# Mutating a minibinder against a histidine kinase domain

Target sequence: IAQSALRTQMVNELEHAKVTSETERLRSALLYSVSHDLRSPLDSILGAADTLANSKAEMTEQDQQDLLETLHLEGESLHRSIPTLLDMT

Starting binder sequence: SDSKEEKEELKEAVLSDLRSIIEQFQERVDVLERRLDEPPPDGPGRDDLREEADLIGSLIAVLRAAIRLVENV

Predicted structure:
Amino acid sequence: IAQSALRTQMVNELEHAKVTSETERLRSALLYSVSHDLRSPLDSILGAADTLANSKAEMTEQDQQDLLETLHLEGESLHRSIPTLLDMT
Amino acid sequence: SDSKEEKEELKEAVLSDLRSIIEQFQERVDVLERRLDEPPPDGPGRDDLREEADLIGSLIAVLRAAIRLVENV
């Protein structure tokens, strides 16, 4: 019950997260509360999205396209893996 | 010009991917919540079901944050 209350509190905080420093807090909470099999691909997806949004002015259009392609490939890979990953947890 | 169109197509593909992952996670949460509402509510594994539902909810929140970030590109 106490762990369930803590997880509910964490979910509520995630709903109020901002793009910058709250994104780093979301990443830390994800690493703490998820199985290691989901942690790496989700951290990669969030990190790439964060780079696109917060470093866009320092990137060329080609850099942005390359990072979007990386996100797409990782998203497709995670989508394919979810049935297996959820069965293992 | 062509590069800009390719970027917008990739952006839409990424958003579609992330939304599809959220749908898979939401479907799993729906199953878990249905199991948690079943009588009797006891037995081994109930705490595991609750933990899994909470975990997947956190993953959905992360994916929604990623969608918001990508939409700003």

The target comes from a gammaproteobacterial protein containing a histidine kinase dimerization/phospho-acceptor domain, and the binder is a 73-residue minibinder with two helices. At the start, the binder's first helix runs along the target from Glu61 to Leu86, while its second meets target residues including Leu42, Leu46 and Ala49.

Every structure and binding outcome here is an in silico prediction, not a measurement. Each variant carries mutations in the binder and is compared with the parent, the best design up to that point.

## S3K and E52S

Ser3 hydrogen-bonds to target Gln65, and Glu52 grazes target Leu86 and Thr89. The variant scores below the parent and is set aside. Lys3 only brushes target Gln62 and Gln65, and Ser52 has no lasting contact. The lost hydrogen bond may matter, although binder Arg28 gains one to the target backbone.

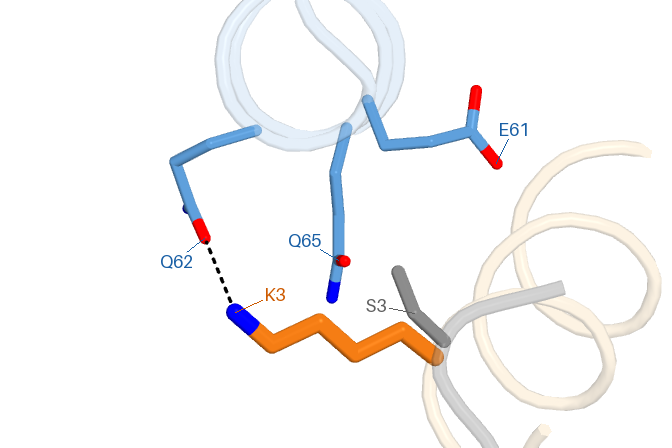
S3K near target Glu61, Gln62 and Gln65, with the old side chain gray, the new one orange and target residues blue. Each close-up shows one of several predicted models, with close polar atoms joined by dashes; a bond that most other predictions lack is treated as absent in the text.

## F25Y and L69A

Phe25 rests on target Ile82 and Leu86, and Leu69 on target Val19, Ala49, Asp50 and Ala53. Predicted binding is essentially unchanged, so the parent stays. The binder shifts, leaving Tyr25 on target Ile82 and Ala69 against target Ala49 and Leu52. New packing between binder Val70 and target Leu68 may offset contacts lost elsewhere.

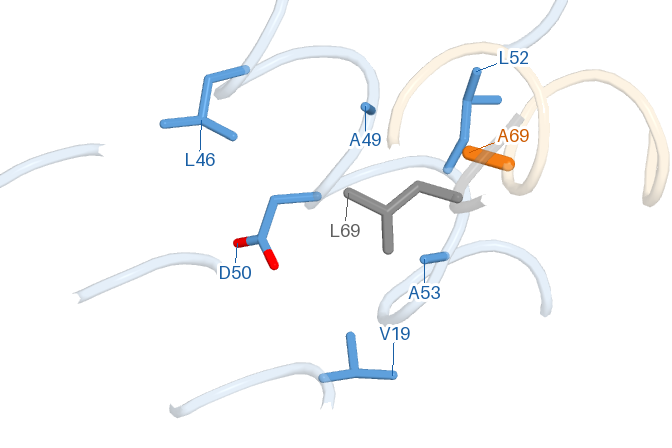
L69A with target residues including Ala49, Asp50, Leu52 and Ala53.

## E6L and F25W

Glu6 lightly touches target Gln65, while Phe25 lies on the target's Ile82 and Leu86. The result is a large predicted loss, and the model cannot place the binder reliably. Tryptophan's larger double ring may not fit this nonpolar patch, but either mutation could be responsible.

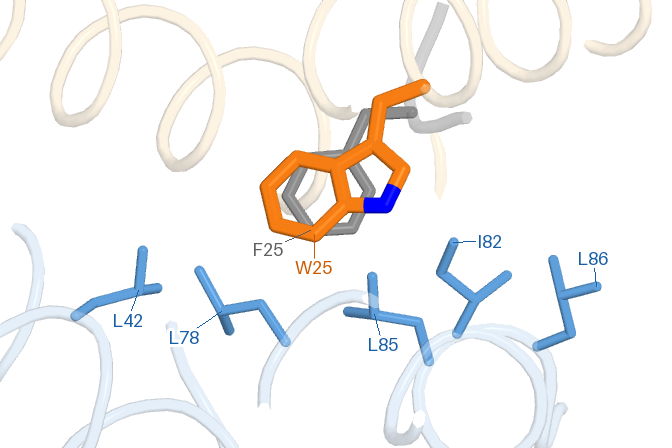
F25W beside target Leu42, Leu78, Ile82, Leu85 and Leu86.

## D17F and S58A

Asp17 hydrogen-bonds to target His72, packs against Gly75 and sits near the like-charged Glu76; Ser58 has no regular partner. This variant scores far below the parent, with no dependable binding mode. Phenylalanine removes a possible repulsion, but it cannot keep the hydrogen bond and may crowd the target helix.

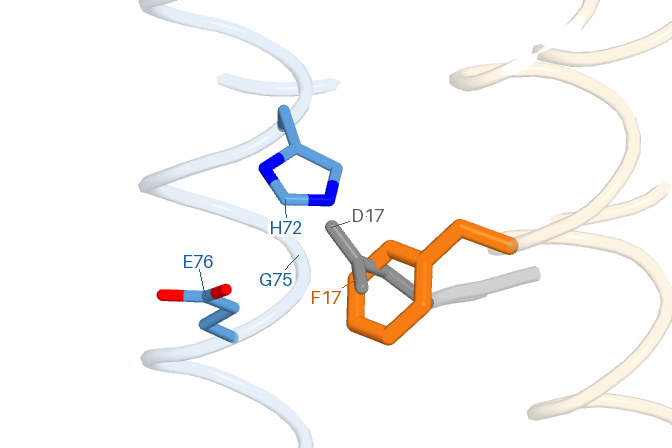
D17F near target His72, Gly75 and Glu76.

## L10R and L55A

Leu10 packs against target Gln65, Leu68 and Glu69, and Leu55 against target Ser33 and Val34. Together the mutations are predicted to diminish binding sharply, and the placement becomes uncertain. Each helix gives up a leucine at once, so the cost cannot be assigned to either.

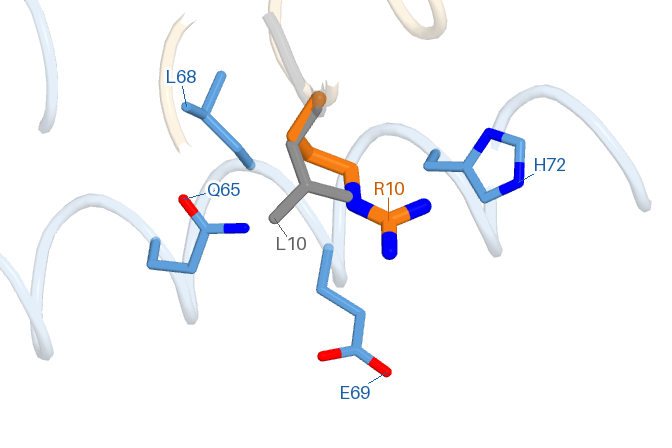
L10R with target Gln65, Leu68, Glu69 and His72.

## K11Y and R50Y

Lys11 just reaches target Leu68, and Arg50 makes no steady contact. The variant underperforms in silico. Neither tyrosine adds packing, while binder Leu10 loses target Gln65 and binder Val14 loses target Leu68. Aromatic rings seem to offer little at these peripheral positions.

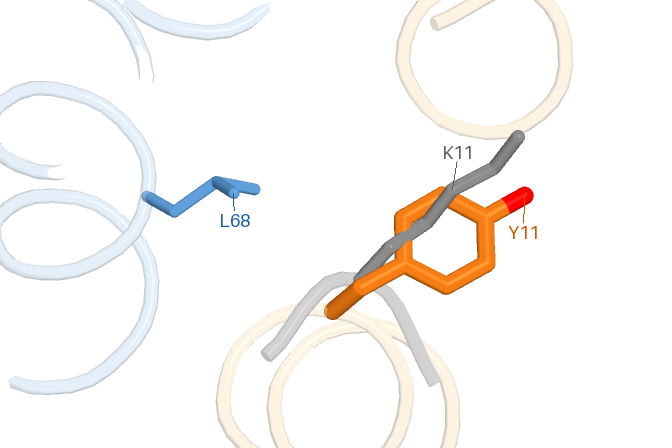
K11Y beside target Leu68.

## K7F and E52Q

Lys7 forms a salt bridge with target Glu61 and a hydrogen bond with Gln64, but also lies near the target's positive Lys56. Glu52 skims target Leu86 and Thr89. This pair brings a predicted gain, and the variant becomes the parent.

The binder settles into a shifted position, with Phe7 on target Gln64, Gln65 and Leu68, and Gln52 on target Ser28 and Leu31. Binder Arg28 gains a hydrogen bond to the backbone of target Leu86. Added packing and relief of charge repulsion may outweigh the lost salt bridge, though neither mutation is tested alone.

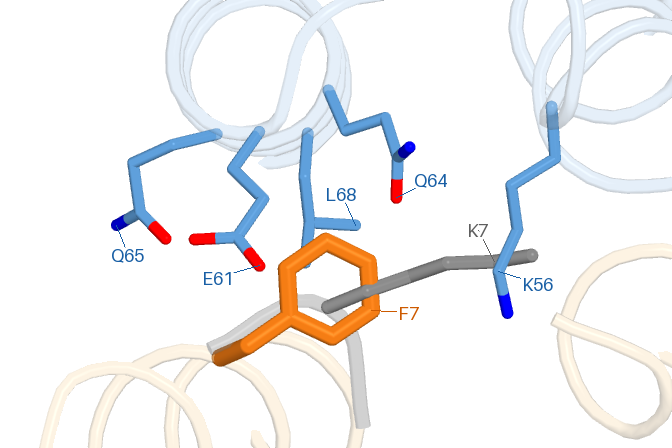
K7F among target Lys56, Glu61, Gln64, Gln65 and Leu68.

## F25L and A66Q

In the new parent, Phe25 touches target Leu38, Ile82 and Leu86, and Ala66 sits against target Leu46. The variant falls far below the parent in silico and yields no trustworthy complex. Leucine may underfill the ring's space, or polar glutamine may be too long to fit against Leu46.

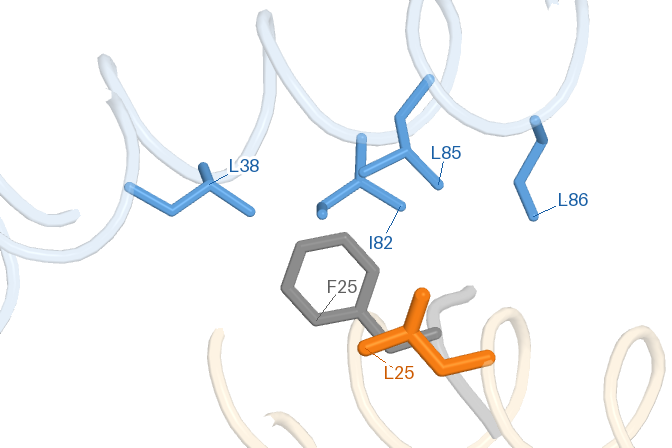
F25L with target Leu38, Ile82, Leu85 and Leu86.

## R28Q and L55K

Arg28 packs on target Leu86 and hydrogen-bonds to its backbone and to target Thr89. Leu55 lies against target Tyr32 and Ser35. The predicted loss is large. Gln28 has no stable contact, and Lys55 meets target Ser33 instead. Both sites lose their earlier packing, which plausibly explains the drop.

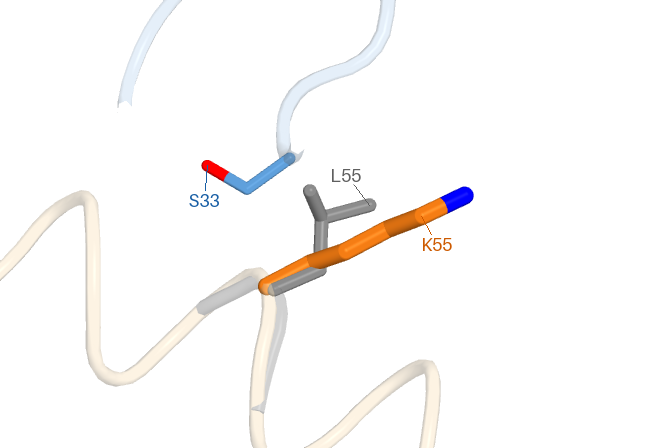
L55K near target Ser33, with the parent binder laid onto the variant's pose.

## L10F and I56K

Leu10 contacts target Leu68, Glu69 and His72, while Ile56 covers target Leu31. The variant underperforms badly in silico, without a reliable placement. A rigid ring may fit poorly at position 10, and lysine at 56 would put a charge beside a nonpolar target residue.

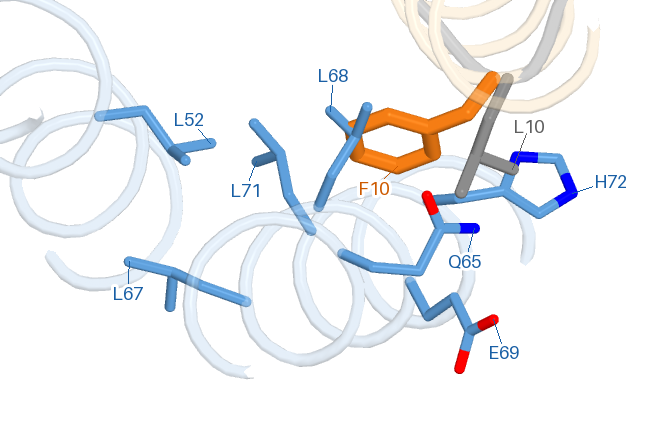
L10F near target Leu68, Glu69 and His72, with the variant laid onto the parent's pose.

## F25W and R35S

Phe25 sits among target Leu38, Ile82 and Leu86. Arg35 forms a salt bridge with target Glu24, close to the like-charged target Arg27. Predicted binding drops steeply, and the binder's position is unresolved. Both Trp25 variants behave this way, which suggests the ring is too big, though losing the salt bridge could contribute.

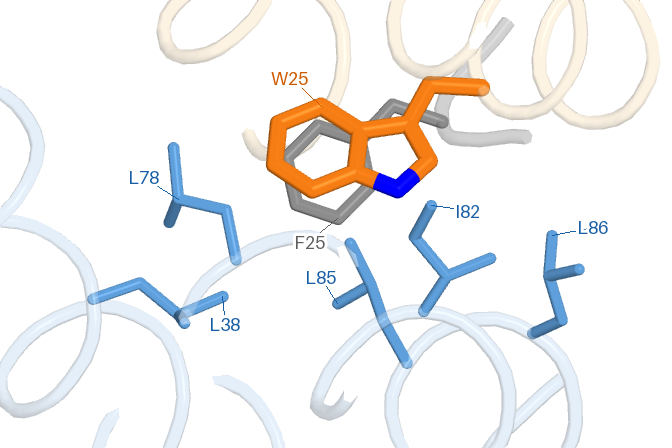
F25W beside target Leu38, Leu78, Ile82, Leu85 and Leu86.

## I21T and E51Y

Ile21 packs against target Leu78, His79 and Ile82; Glu51 has no consistent partner. The variant scores well below the parent. Thr21 only grazes those three residues, Tyr51 reaches target Ser28, and binder Leu59 loses target Leu42. The new tyrosine contact apparently fails to compensate, but the mutations' separate effects are unknown.

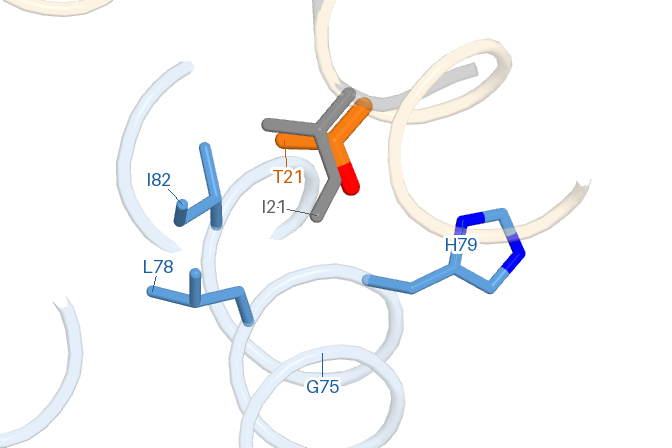
I21T facing target Gly75, Leu78, His79 and Ile82.

## R28A and R35H

Arg28 engages target Leu86 and Thr89, and Arg35 pairs with target Glu24. Replacing both is predicted to diminish binding greatly. Ala28 scarcely reaches target Leu86, His35 only brushes target Arg27, and binder Phe25 loses Leu86 too. As with glutamine at 28, this end of the target is left less covered, a possible cause.

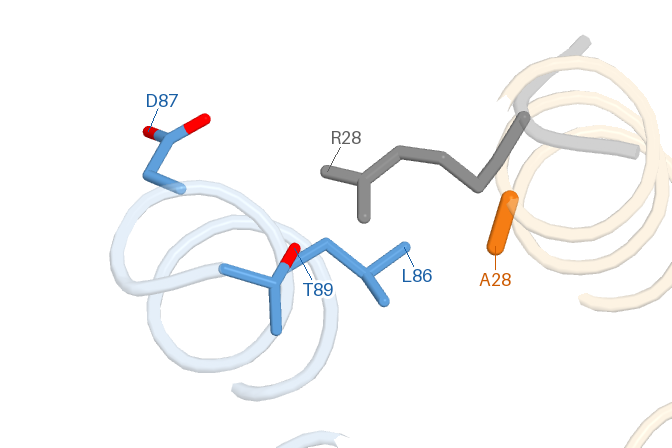
R28A near target Leu86, Asp87 and Thr89.

## L18V and P44L

Leu18 rests on target Ile45, and Pro44, in the loop between the binder's helices, grazes target Ser21. A large predicted loss follows. Val18 no longer reaches Ile45, while Leu44 packs on target Ala17 and Ser21. The central leucine contact may be worth more than the peripheral ones, or removing proline may loosen the loop.

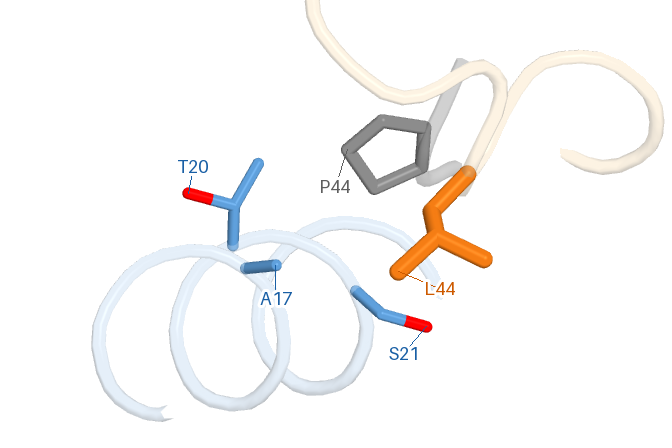
P44L beside target Ala17, Thr20 and Ser21.

## L10R and L59F

Leu10 lies on target Leu68, Glu69 and His72, and Leu59 on target Ser35 and Leu42. The variant outperforms the parent in silico and replaces it.

Arg10 keeps packing on target Leu68 while adding a hydrogen bond to Gln65 and a salt bridge to Glu69. Its long stem and charged tip suit that mixed surface. Phe59 retains the leucine's partners and adds target Leu38. The earlier loss with L10R may therefore reflect L55A or the different parent.

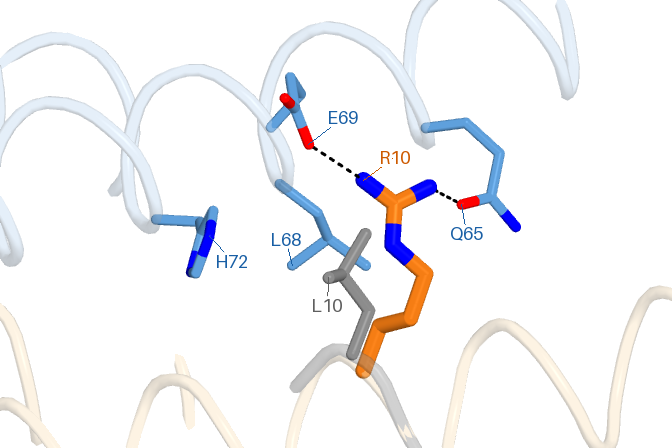
L10R among target Gln65, Leu68, Glu69 and His72.

## S20D and A66L

Ser20 lightly touches target His79, and Ala66 packs against target Leu46. The variant scores far below the parent and has no convincing placement. Both polar and nonpolar enlargements of Ala66 accompany large predicted losses, hinting at a tight space, although the new charge at 20 could also matter.

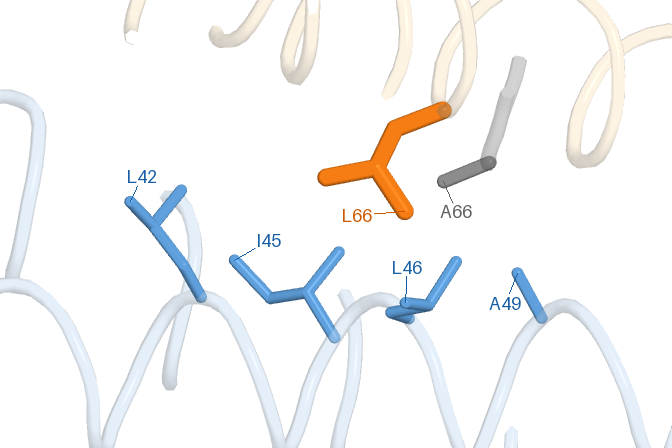
A66L with target Leu42, Ile45, Leu46 and Ala49.

## I21S and R28I

Ile21 contacts target Gly75, Leu78, His79 and Ile82, while Arg28 now only packs on target Leu86. The pair is predicted to boost binding, and this variant becomes the parent.

Ser21 makes only glancing contact, but Ile28 packs on target Leu85, Leu86 and Thr89. Binder Phe25 gains target Leu78, and binder Val31 and Leu32 reach target Thr89. Isoleucine probably covers this largely nonpolar patch where glutamine and alanine could not. A large residue at 21 is dispensable here, though serine itself may not help.

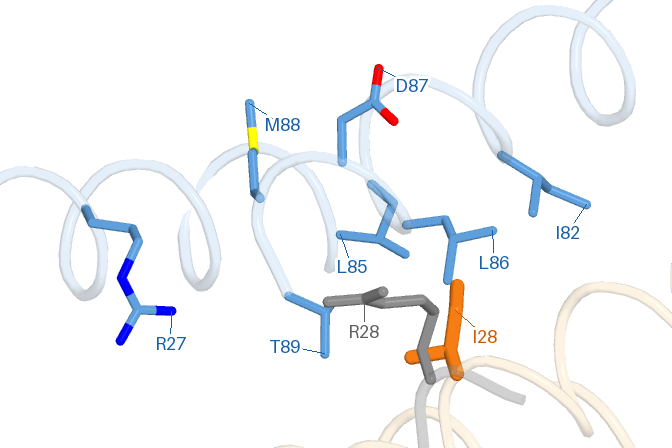
R28I with target residues including Ile82, Leu85, Leu86 and Thr89.

## D48T and V73A

Asp48 has no lasting contact, and the terminal Val73 touches target Leu52, Ala53 and Lys56. The variant scores level with the parent, which is retained. Thr48 also stays clear of the target. Ala73 keeps target Leu52 and forms a backbone hydrogen bond with Lys56, suggesting that side-chain size matters little here.

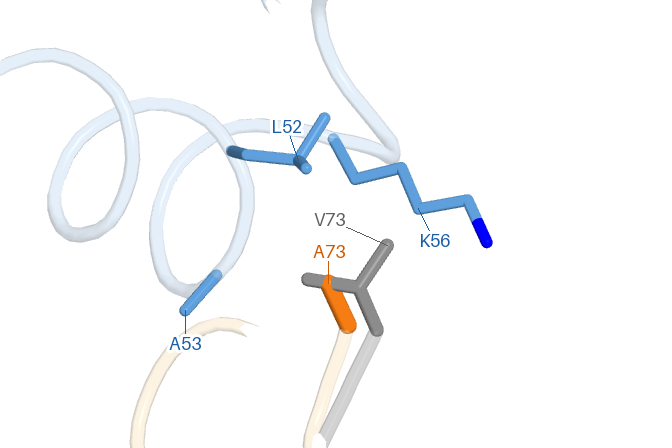
V73A beside target Leu52, Ala53 and Lys56.

## E5D and E6R

Neither Glu5 nor Glu6, near the start of the first helix, contacts the target steadily. Predicted binding holds about even, and the parent stays. Asp5 and Arg6 likewise find no partner, probably explaining why even a charge reversal makes little difference.

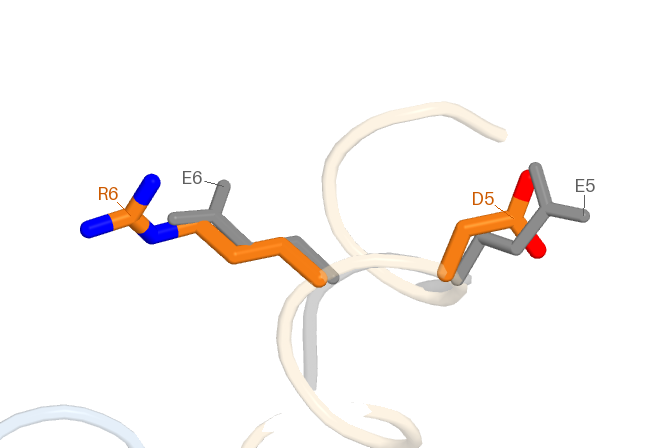
E5D and E6R, with no target residue close enough to draw.

## The resulting design

The best design carries K7F, L10R, I21S, R28I, E52Q and L59F. It scores far above the starting binder, and its interface is modelled with confidence.

Final binder sequence: SDSKEEFEERKEAVLSDLRSSIEQFQEIVDVLERRLDEPPPDGPGRDDLREQADLIGSFIAVLRAAIRLVENV

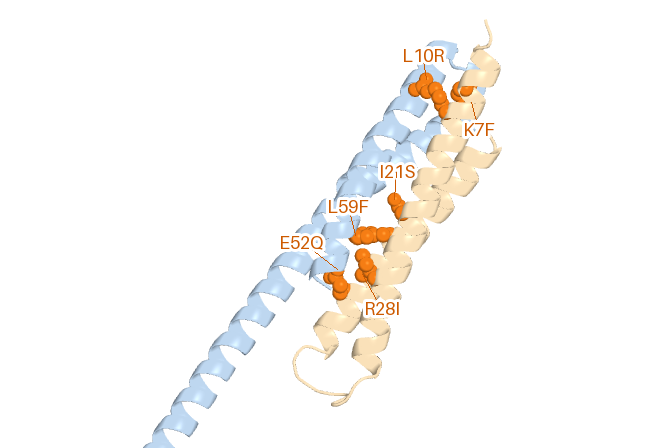
The final complex, with the target pale blue, the binder pale orange and side chains that differ from the start as orange spheres.

## What this target wants from a binder

The predictions favor nonpolar packing along both binder helices, though paired mutations leave each position's share uncertain. On the first helix, they favor Phe7 against target Gln64 and Leu68, Leu18 against Ile45, a phenylalanine-sized ring at 25 against Leu38, Leu78 and Ile82, and Ile28 against Leu85, Leu86 and Thr89. On the second, they favor Leu55 against target Ser35 and His36, Phe59 and Leu63 around Leu42, and a small Ala66 against Leu46.

Polar side chains fit where the target offers partners, as with Arg10 at target Gln65 and Glu69, and Gln52, which hydrogen-bonds to target Ser35. Binder positions 5, 6, 48 and 73 appear tolerant.

The predictions disfavor variants with tryptophan or leucine at 25, larger residues at 66, alanine or lysine at 55, glutamine or alanine at 28, valine at 18, or phenylalanine at 10 or 17.